# Designing an antibody Fv against RecX

The target is regulatory protein RecX from a Crocinitomicaceae bacterium, possibly a single domain of it.

Target sequence: MEWKEKIRHWCARCERSRSETKSKLNSLIASPREADEFLEILEKEGFINEERFMRAFIHDHFKLKNWGPRKLYHALLKKGCESHQIEENLALITPKEVRNALNQTIALRFTLYPDEHKTHRERLIRYLQNRGYTLDNILSALSRL

Starting Fv (heavy chain H: and light chain L:, each numbered sequentially; target residues carry no prefix): VH: QVQLVQSGAEVKKPGSSVKVSCKASGGSVRDLIISWVRQAPGQGLEWMGWILPEFGLTNYAQKFQGRVIITADESSNTAYMELNSLKSEDTAVYYCAKLESEESARPYLEPSYYFAIWGQGTMVTVSS VL: DIVLTQTPLSLPVSLGDQASISCRSSQSLDGFLGSNGPHWYLQKPGQSPKLLIYKVSKRFSGVPDRFSGSGSGTDFTLKISRVEAEDLGVYFCSQGNLETPFTFGAGTKLELK

Backbone model:
Amino acid sequence: MEWKEKIRHWCARCERSRSETKSKLNSLIASPREADEFLEILEKEGFINEERFMRAFIHDHFKLKNWGPRKLYHALLKKGCESHQIEENLALITPKEVRNALNQTIALRFTLYPDEHKTHRERLIRYLQNRGYTLDNILSALSRL
Amino acid sequence: QVQLVQSGAEVKKPGSSVKVSCKASGGSVRDLIISWVRQAPGQGLEWMGWILPEFGLTNYAQKFQGRVIITADESSNTAYMELNSLKSEDTAVYYCAKLESEESARPYLEPSYYFAIWGQGTMVTVSS
Amino acid sequence: DIVLTQTPLSLPVSLGDQASISCRSSQSLDGFLGSNGPHWYLQKPGQSPKLLIYKVSKRFSGVPDRFSGSGSGTDFTLKISRVEAEDLGVYFCSQGNLETPFTFGAGTKLELK
Repeated sequence: MEWKEKIRHWCARCERSRSETKSKLNSLIASPREADEFLEILEKEGFINEERFMRAFIHDHFKLKNWGPRKLYHALLKKGCESHQIEENLALITPKEVRNALNQTIALRFTLYPDEHKTHRERLIRYLQNRGYTLDNILSALSRL
Repeated sequence: QVQLVQSGAEVKKPGSSVKVSCKASGGSVRDLIISWVRQAPGQGLEWMGWILPEFGLTNYAQKFQGRVIITADESSNTAYMELNSLKSEDTAVYYCAKLESEESARPYLEPSYYFAIWGQGTMVTVSS
Repeated sequence: DIVLTQTPLSLPVSLGDQASISCRSSQSLDGFLGSNGPHWYLQKPGQSPKLLIYKVSKRFSGVPDRFSGSGSGTDFTLKISRVEAEDLGVYFCSQGNLETPFTFGAGTKLELK
């Protein structure tokens, strides 16, 4: 009874993935079967929604932190989201939005390492790939410098 | 249209090196992505590496890492593949090829590349 | 590395026959990692390979419409509706991009019976 109210309140504070919610339930109760049953109740009641979680995650990391689409993909996989659903949500990001986020990432990088594109190109490319951008987008952005 | 013309056949001894040239025409080598692929007699195709001359960027298949050097010279409009420490199993026809892709409809996806234009091939024979 | 498995390795035909060549990949080629392959090549005796079909089903410039490609996921097919003498040789499939290693199938020899 008390744990049911605790988990609902925890879900209400922010969007939670199904996998994260399962882990939280397992910390509150000993029965994996009972946790799985209550996960379905939480979904039916609307306390968790995987689609809603992915959209919030993308907003927080793409819009606010300029994570590239490949970094978003791998992070959402680690959150237990299904690959097909991740792809559908990432497809909503336009080519222009990706270019703008990449350009902002490059501009911020140059405040620390001016002229890195001339002096340490491979390091810059590797950094941008680690931020989740495709090599094709990176090369296109760097050719315009 | 771009054309790729390779240097002539070579006979080498084990332990030596070979440097095969690939001269571009109909376009600047700077604007191309040049890949090297080899084919041992009676065998299939084996990717060795590529160069993106505009950025001085290379990528080598792990099998050849440390033995292969791919370069490009804009003044001669020529790409090169050098294979060191030759062994008898390096006997093959070596091809250069232009890699091409199409724009992805989804900019977060890395586009696929295909070998659109091939050189005529260079036979390298390694025998003692 | 993505392994491409071609079948058959040898395909004896008579001129005018329909021919079908399979390429199976060890991983899906149409997922998030964006292969968009395979691509198909013909190597005629004594010649370098030539591109026939790219991105599964698109014919390269100058390739006759008797060649067609199809498939999705891990299973792909090259078909020749009516084999001509100039079609004889070894067919290869390939996949790759600039971030991952390029790989080829072992080849399918199209030859007269």

All structures and effects on binding here are computed predictions, presumably reasonable guesses, and none has been measured.

## CDR-H2 and CDR-H3

Problem: Does H:F55K confer improved predicted recognition of the target?

Solution: No, it worsens greatly, and the starting Fv remains the working design. In CDR-H2, H:F55 rests against R121, L139, L142 and S143. With lysine, the complex cannot be placed reliably. A positive charge probably suits neither the leucines nor the neighboring arginine.

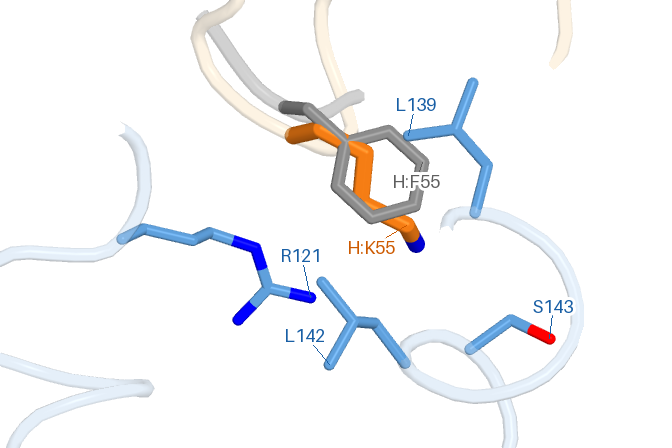
H:F55K beside R121, L139, L142 and S143, with the old side chain gray, the new one orange and target residues blue. Each close-up shows one of several predicted models, with close polar atoms joined by dashes; some don't hold up in repeat predictions, and the text doesn't count them.

Problem: What is the net effect on modelled binding of H:L109K?

Solution: A net gain, so this becomes the working design. The CDR-H3 leucine only grazes T134, and lysine grazes R70 and T134, while L:E99 loses its hydrogen bond to Q129. These contacts do not explain the gain.

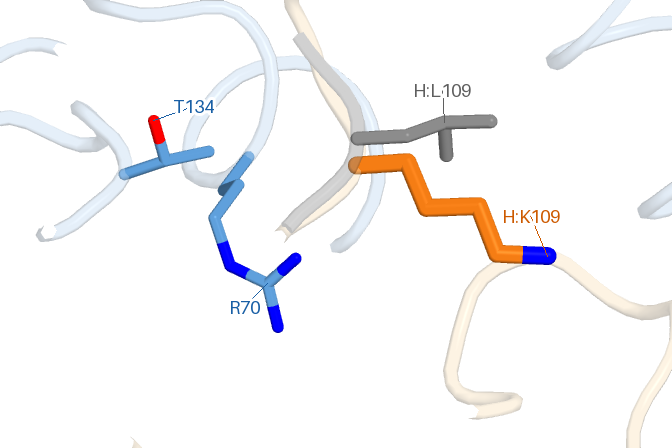
H:L109K with R70 and T134.

Problem: Good or bad for predicted binding: H:R106I?

Solution: Neither, and the swap is not kept. This CDR-H3 arginine merely brushes E87, and isoleucine finds no lasting partner, so there seems little to lose.

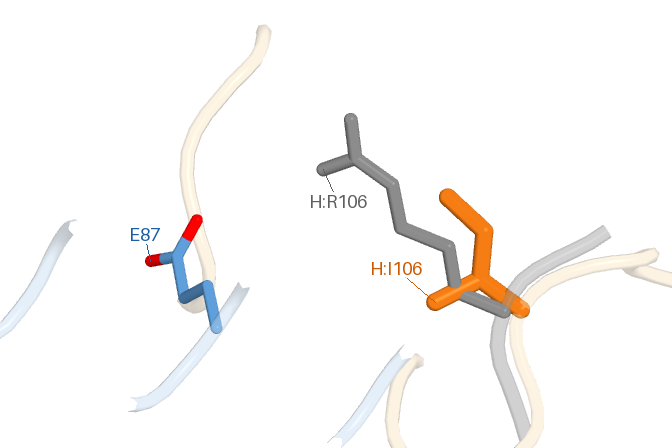
H:R106I with E87.

Problem: Is H:F55L expected to improve recognition?

Solution: No; it is about the same, and H:F55 stays. Leucine still meets L139 and L142, and trades packing on R121 for a backbone hydrogen bond. H:Y113 gains a bond to D136, while H:E54, H:L57 and L:L98 lose contacts. An aromatic ring appears optional on this hydrophobic patch.

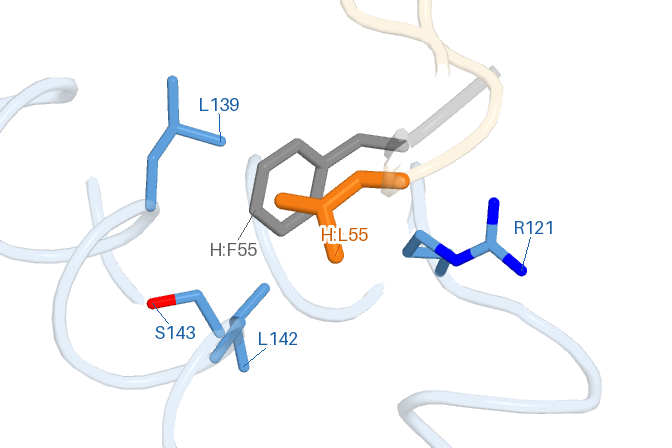
H:F55L with R121, L139, L142 and S143.

## Around R70, L90 and L139

Problem: What is the net effect on predicted binding of L:F32L/L:E99S?

Solution: A net loss, so both swaps are dropped. In CDR-L1, leucine holds Y73 and E87 but gives up the ring's contacts with R70 and L90. In CDR-L3, serine forfeits glutamate's salt bridge to R70 and its packing and hydrogen bond at L135. Both loosen the hold on R70, and either could be responsible.

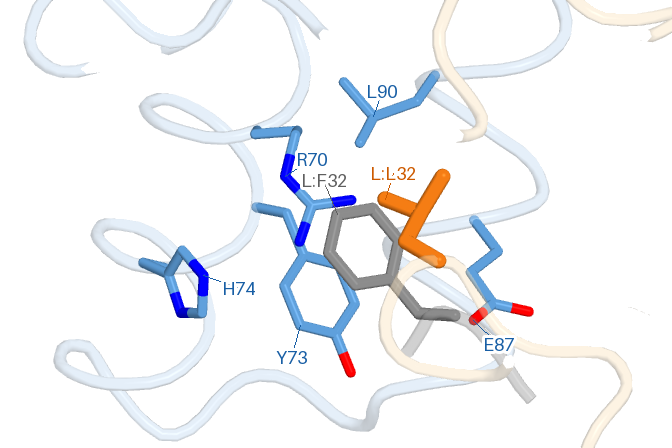
L:F32L with R70, Y73, H74, E87 and L90.

Problem: Good or bad for modelled binding: H:Y108R?

Solution: Neither, and H:Y108 stays. Like tyrosine, arginine at this CDR-H3 position lies against P69, L90 and A91, presumably using its long hydrocarbon stem. A backbone hydrogen bond to R70 gives way to a bond with the backbone of I93.

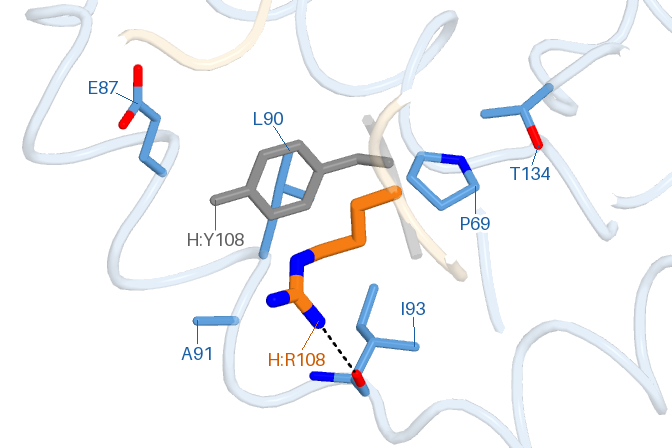
H:Y108R with P69, L90, A91 and I93.

Problem: Does H:F55Y confer improved predicted recognition?

Solution: No; recognition is essentially unaffected, and the working design stands. Tyrosine keeps R121 and L139 and exchanges L142 for I125. Phenylalanine, leucine and tyrosine all serve, which suggests the site wants uncharged, largely hydrophobic bulk.

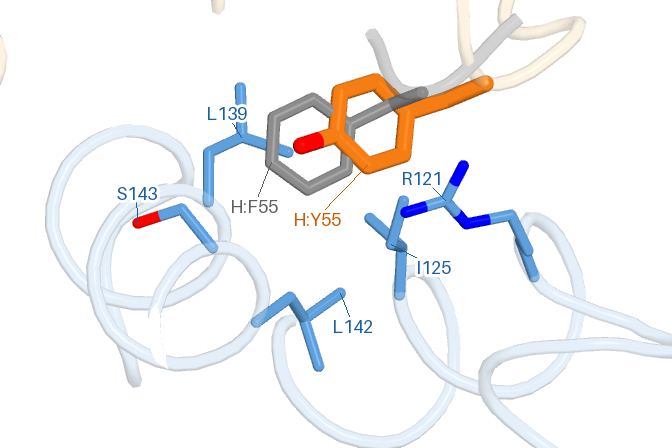
H:F55Y with R121, I125, L139 and L142.

## CDR-H3 near D136

Problem: What is the net effect on computed binding of H:E110Q?

Solution: A net gain, and the swap is carried forward. Glutamine preserves glutamate's hydrogen bonds to the backbone of L135 and D136. Its packing shifts from T134 and L135 to D136, with which it forms a further hydrogen bond, and H:Y113 also engages D136. The neutral amide probably relieves repulsion between acids while supplying a hydrogen bond donor.

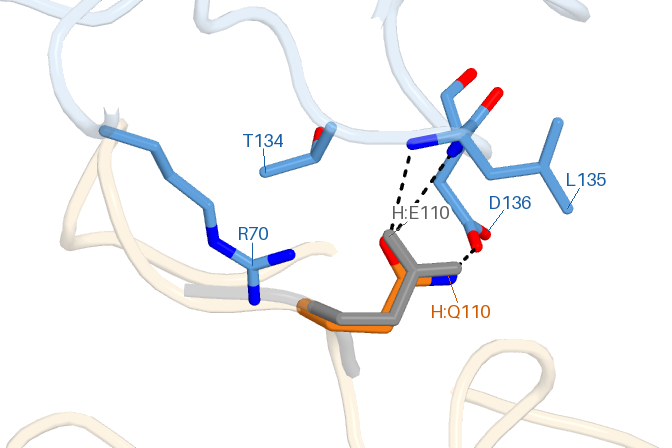
H:E110Q with T134, L135 and D136.

Problem: Good or bad for predicted binding: H:S101V?

Solution: Very bad, and H:S101 stays. Serine only skims D136, and valine makes no stable contact. However, H:Q110 loses hydrogen bonds to D136 and the L135 backbone, H:L52 leaves L139, and acidic H:E103 comes close to D136. The branched side chain may distort the loop.

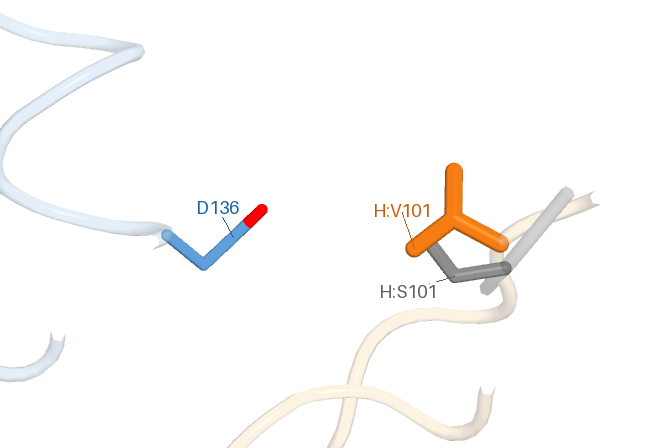
H:S101V with D136.

Problem: Is H:A105E/H:Y113L expected to improve recognition?

Solution: No, it worsens, and neither swap is kept. Alanine's faint touch on P95 disappears with glutamate. Leucine loses tyrosine's packing and hydrogen bond with D136, and H:Q110 also loses a bond there. Weaker engagement of D136 is a plausible cause, though the swaps are not tested separately.

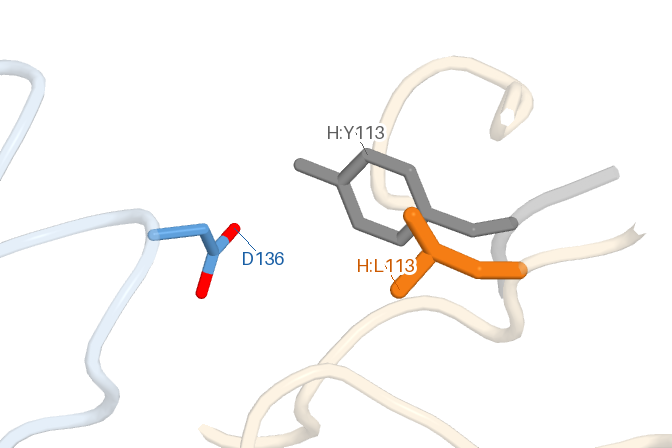
H:Y113L with D136.

## Across the heavy-chain loops

Problem: What is the net effect on modelled binding of H:L57K/H:P107I?

Solution: A net loss, leaving the working design unchanged. In CDR-H2, leucine lies against E122 and I125; lysine forms a salt bridge with E122 and meets I125 and L135. Isoleucine extends proline's contact with V98 to P69, I93 and P95. The richer contacts do not explain the loss, though proline's rigidity may matter to CDR-H3.

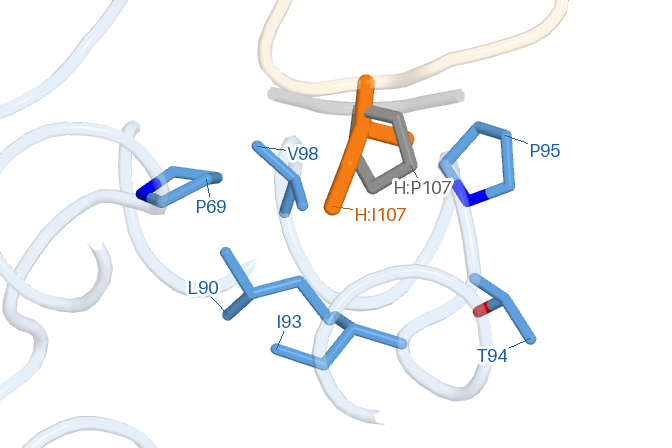
H:P107I with P69, I93, P95 and V98.

Problem: Good or bad for predicted binding: H:I33V?

Solution: Neither, and H:I33 stays. Neither side chain at this CDR-H1 position holds a contact with the target. H:L52 slips off L139 at no apparent cost.

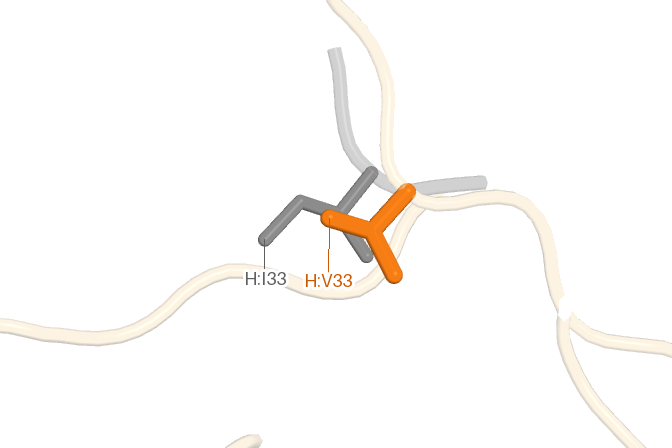
H:I33V, with no target residue close enough to draw.

## CDR-L1 and the heavy-chain loops

Problem: Does H:R106L/L:L33Y confer improved predicted recognition?

Solution: Yes, it improves greatly, giving a new working design. Neither old residue has a steady partner. Now H:L106 meets A91, while L:Y33 lies against R70 and hydrogen-bonds to H74, roles suited to a flat ring bearing a hydroxyl. H:P107 shifts from V98 to P69 and L90. This design alone cannot divide the credit.

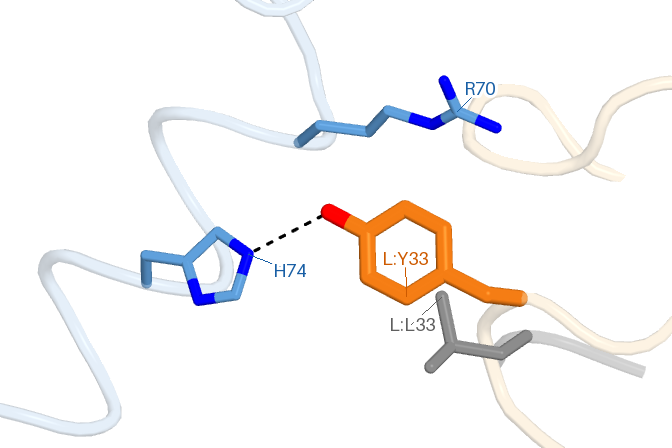
L:L33Y with R70 and H74.

Problem: What is the net effect on computed binding of H:L57V/L:Y33A?

Solution: A large net loss, so both swaps are discarded. The shorter valine leaves E122 and scarcely reaches I125. Alanine loses R70 and H74. Elsewhere, H:L106 releases A91 and H:P107 releases L90. Either truncation could contribute.

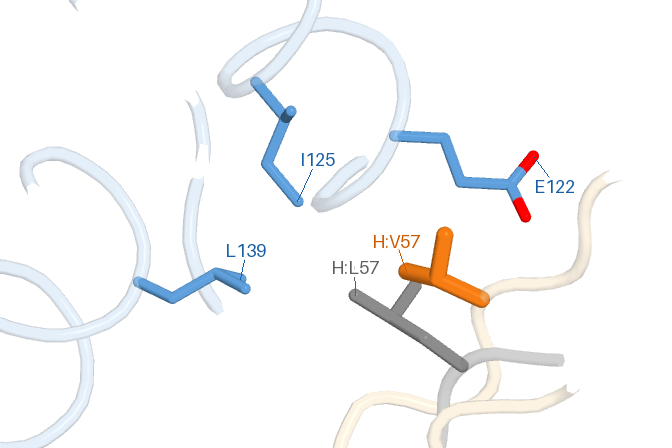
H:L57V with E122, I125 and L139.

Problem: Good or bad for modelled binding: H:L106F/L:Y33P?

Solution: Bad, and the working design stands. Phenylalanine meets A91 as leucine does. Proline makes a backbone hydrogen bond to R70 but lacks tyrosine's packing there and its bond to H74. H:P107 moves from P69 and L90 back to V98. The missing tyrosine is a likely, though not isolated, cause.

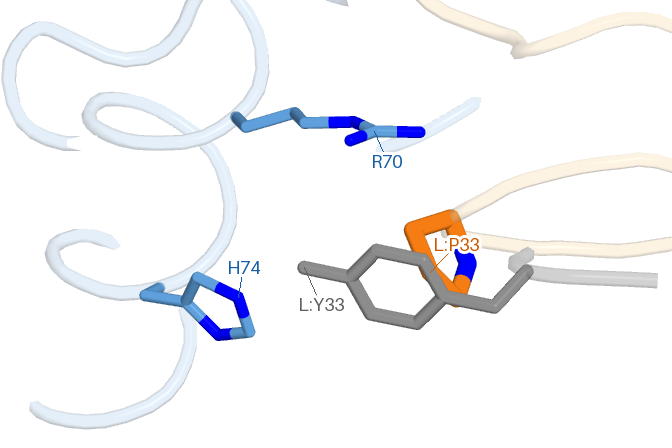
L:Y33P with R70 and H74.

Problem: Is L:Y33L expected to improve recognition?

Solution: No, it worsens, and L:Y33 stays. Leucine holds neither R70 nor H74, and H:L106 and H:P107 lose their contacts with A91, P69 and L90. This lone reversal shows that tyrosine contributes to the predicted gain, perhaps partly by helping to seat CDR-H3.

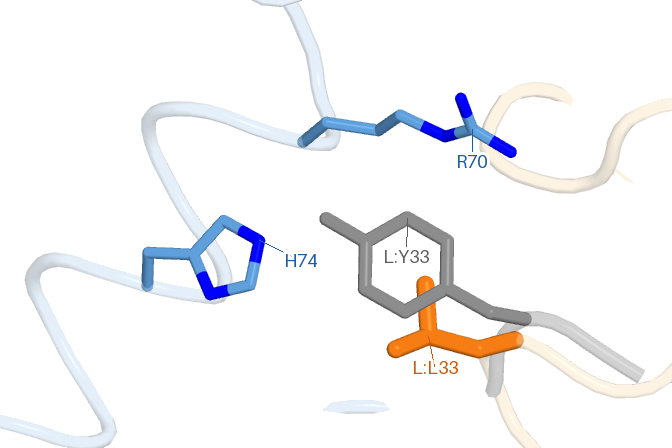
L:Y33L with R70 and H74.

## What RecX wants from a binder

The best design overall carries H:R106L/H:L109K/H:E110Q/L:L33Y. It is predicted to bind far better than the starting Fv, with a confidently modelled interface.

Final sequence: VH: QVQLVQSGAEVKKPGSSVKVSCKASGGSVRDLIISWVRQAPGQGLEWMGWILPEFGLTNYAQKFQGRVIITADESSNTAYMELNSLKSEDTAVYYCAKLESEESALPYKQPSYYFAIWGQGTMVTVSS VL: DIVLTQTPLSLPVSLGDQASISCRSSQSLDGFYGSNGPHWYLQKPGQSPKLLIYKVSKRFSGVPDRFSGSGSGTDFTLKISRVEAEDLGVYFCSQGNLETPFTFGAGTKLELK

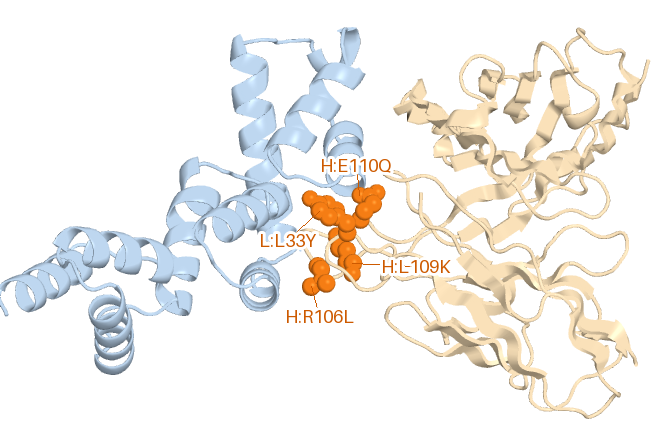
The final complex, with the target pale blue, the binder pale orange and side chains that differ from the start as orange spheres.

Around R70, the predictions favor tyrosine at L:33, which also reaches H74, along with aromatic L:F32 and the salt-bridging L:E99. At D136 they favor neutral hydrogen bond donors, H:Q110 and probably H:Y113, with small H:S101 nearby.

The L139 and L142 patch suits a large uncharged residue at H:55, with H:L57 covering E122 and I125. The P69, L90 and A91 surface takes H:L106, H:P107 and either tyrosine or arginine at H:108, the last tested before L:Y33 is present. Lysine is preferred to leucine at H:109, for reasons the contacts leave open.

The predictions disfavor lysine at H:55, valine at H:101, acidic side chains close to D136, and giving up the tyrosine at L:33. Extra contacts alone do not guarantee better predicted binding.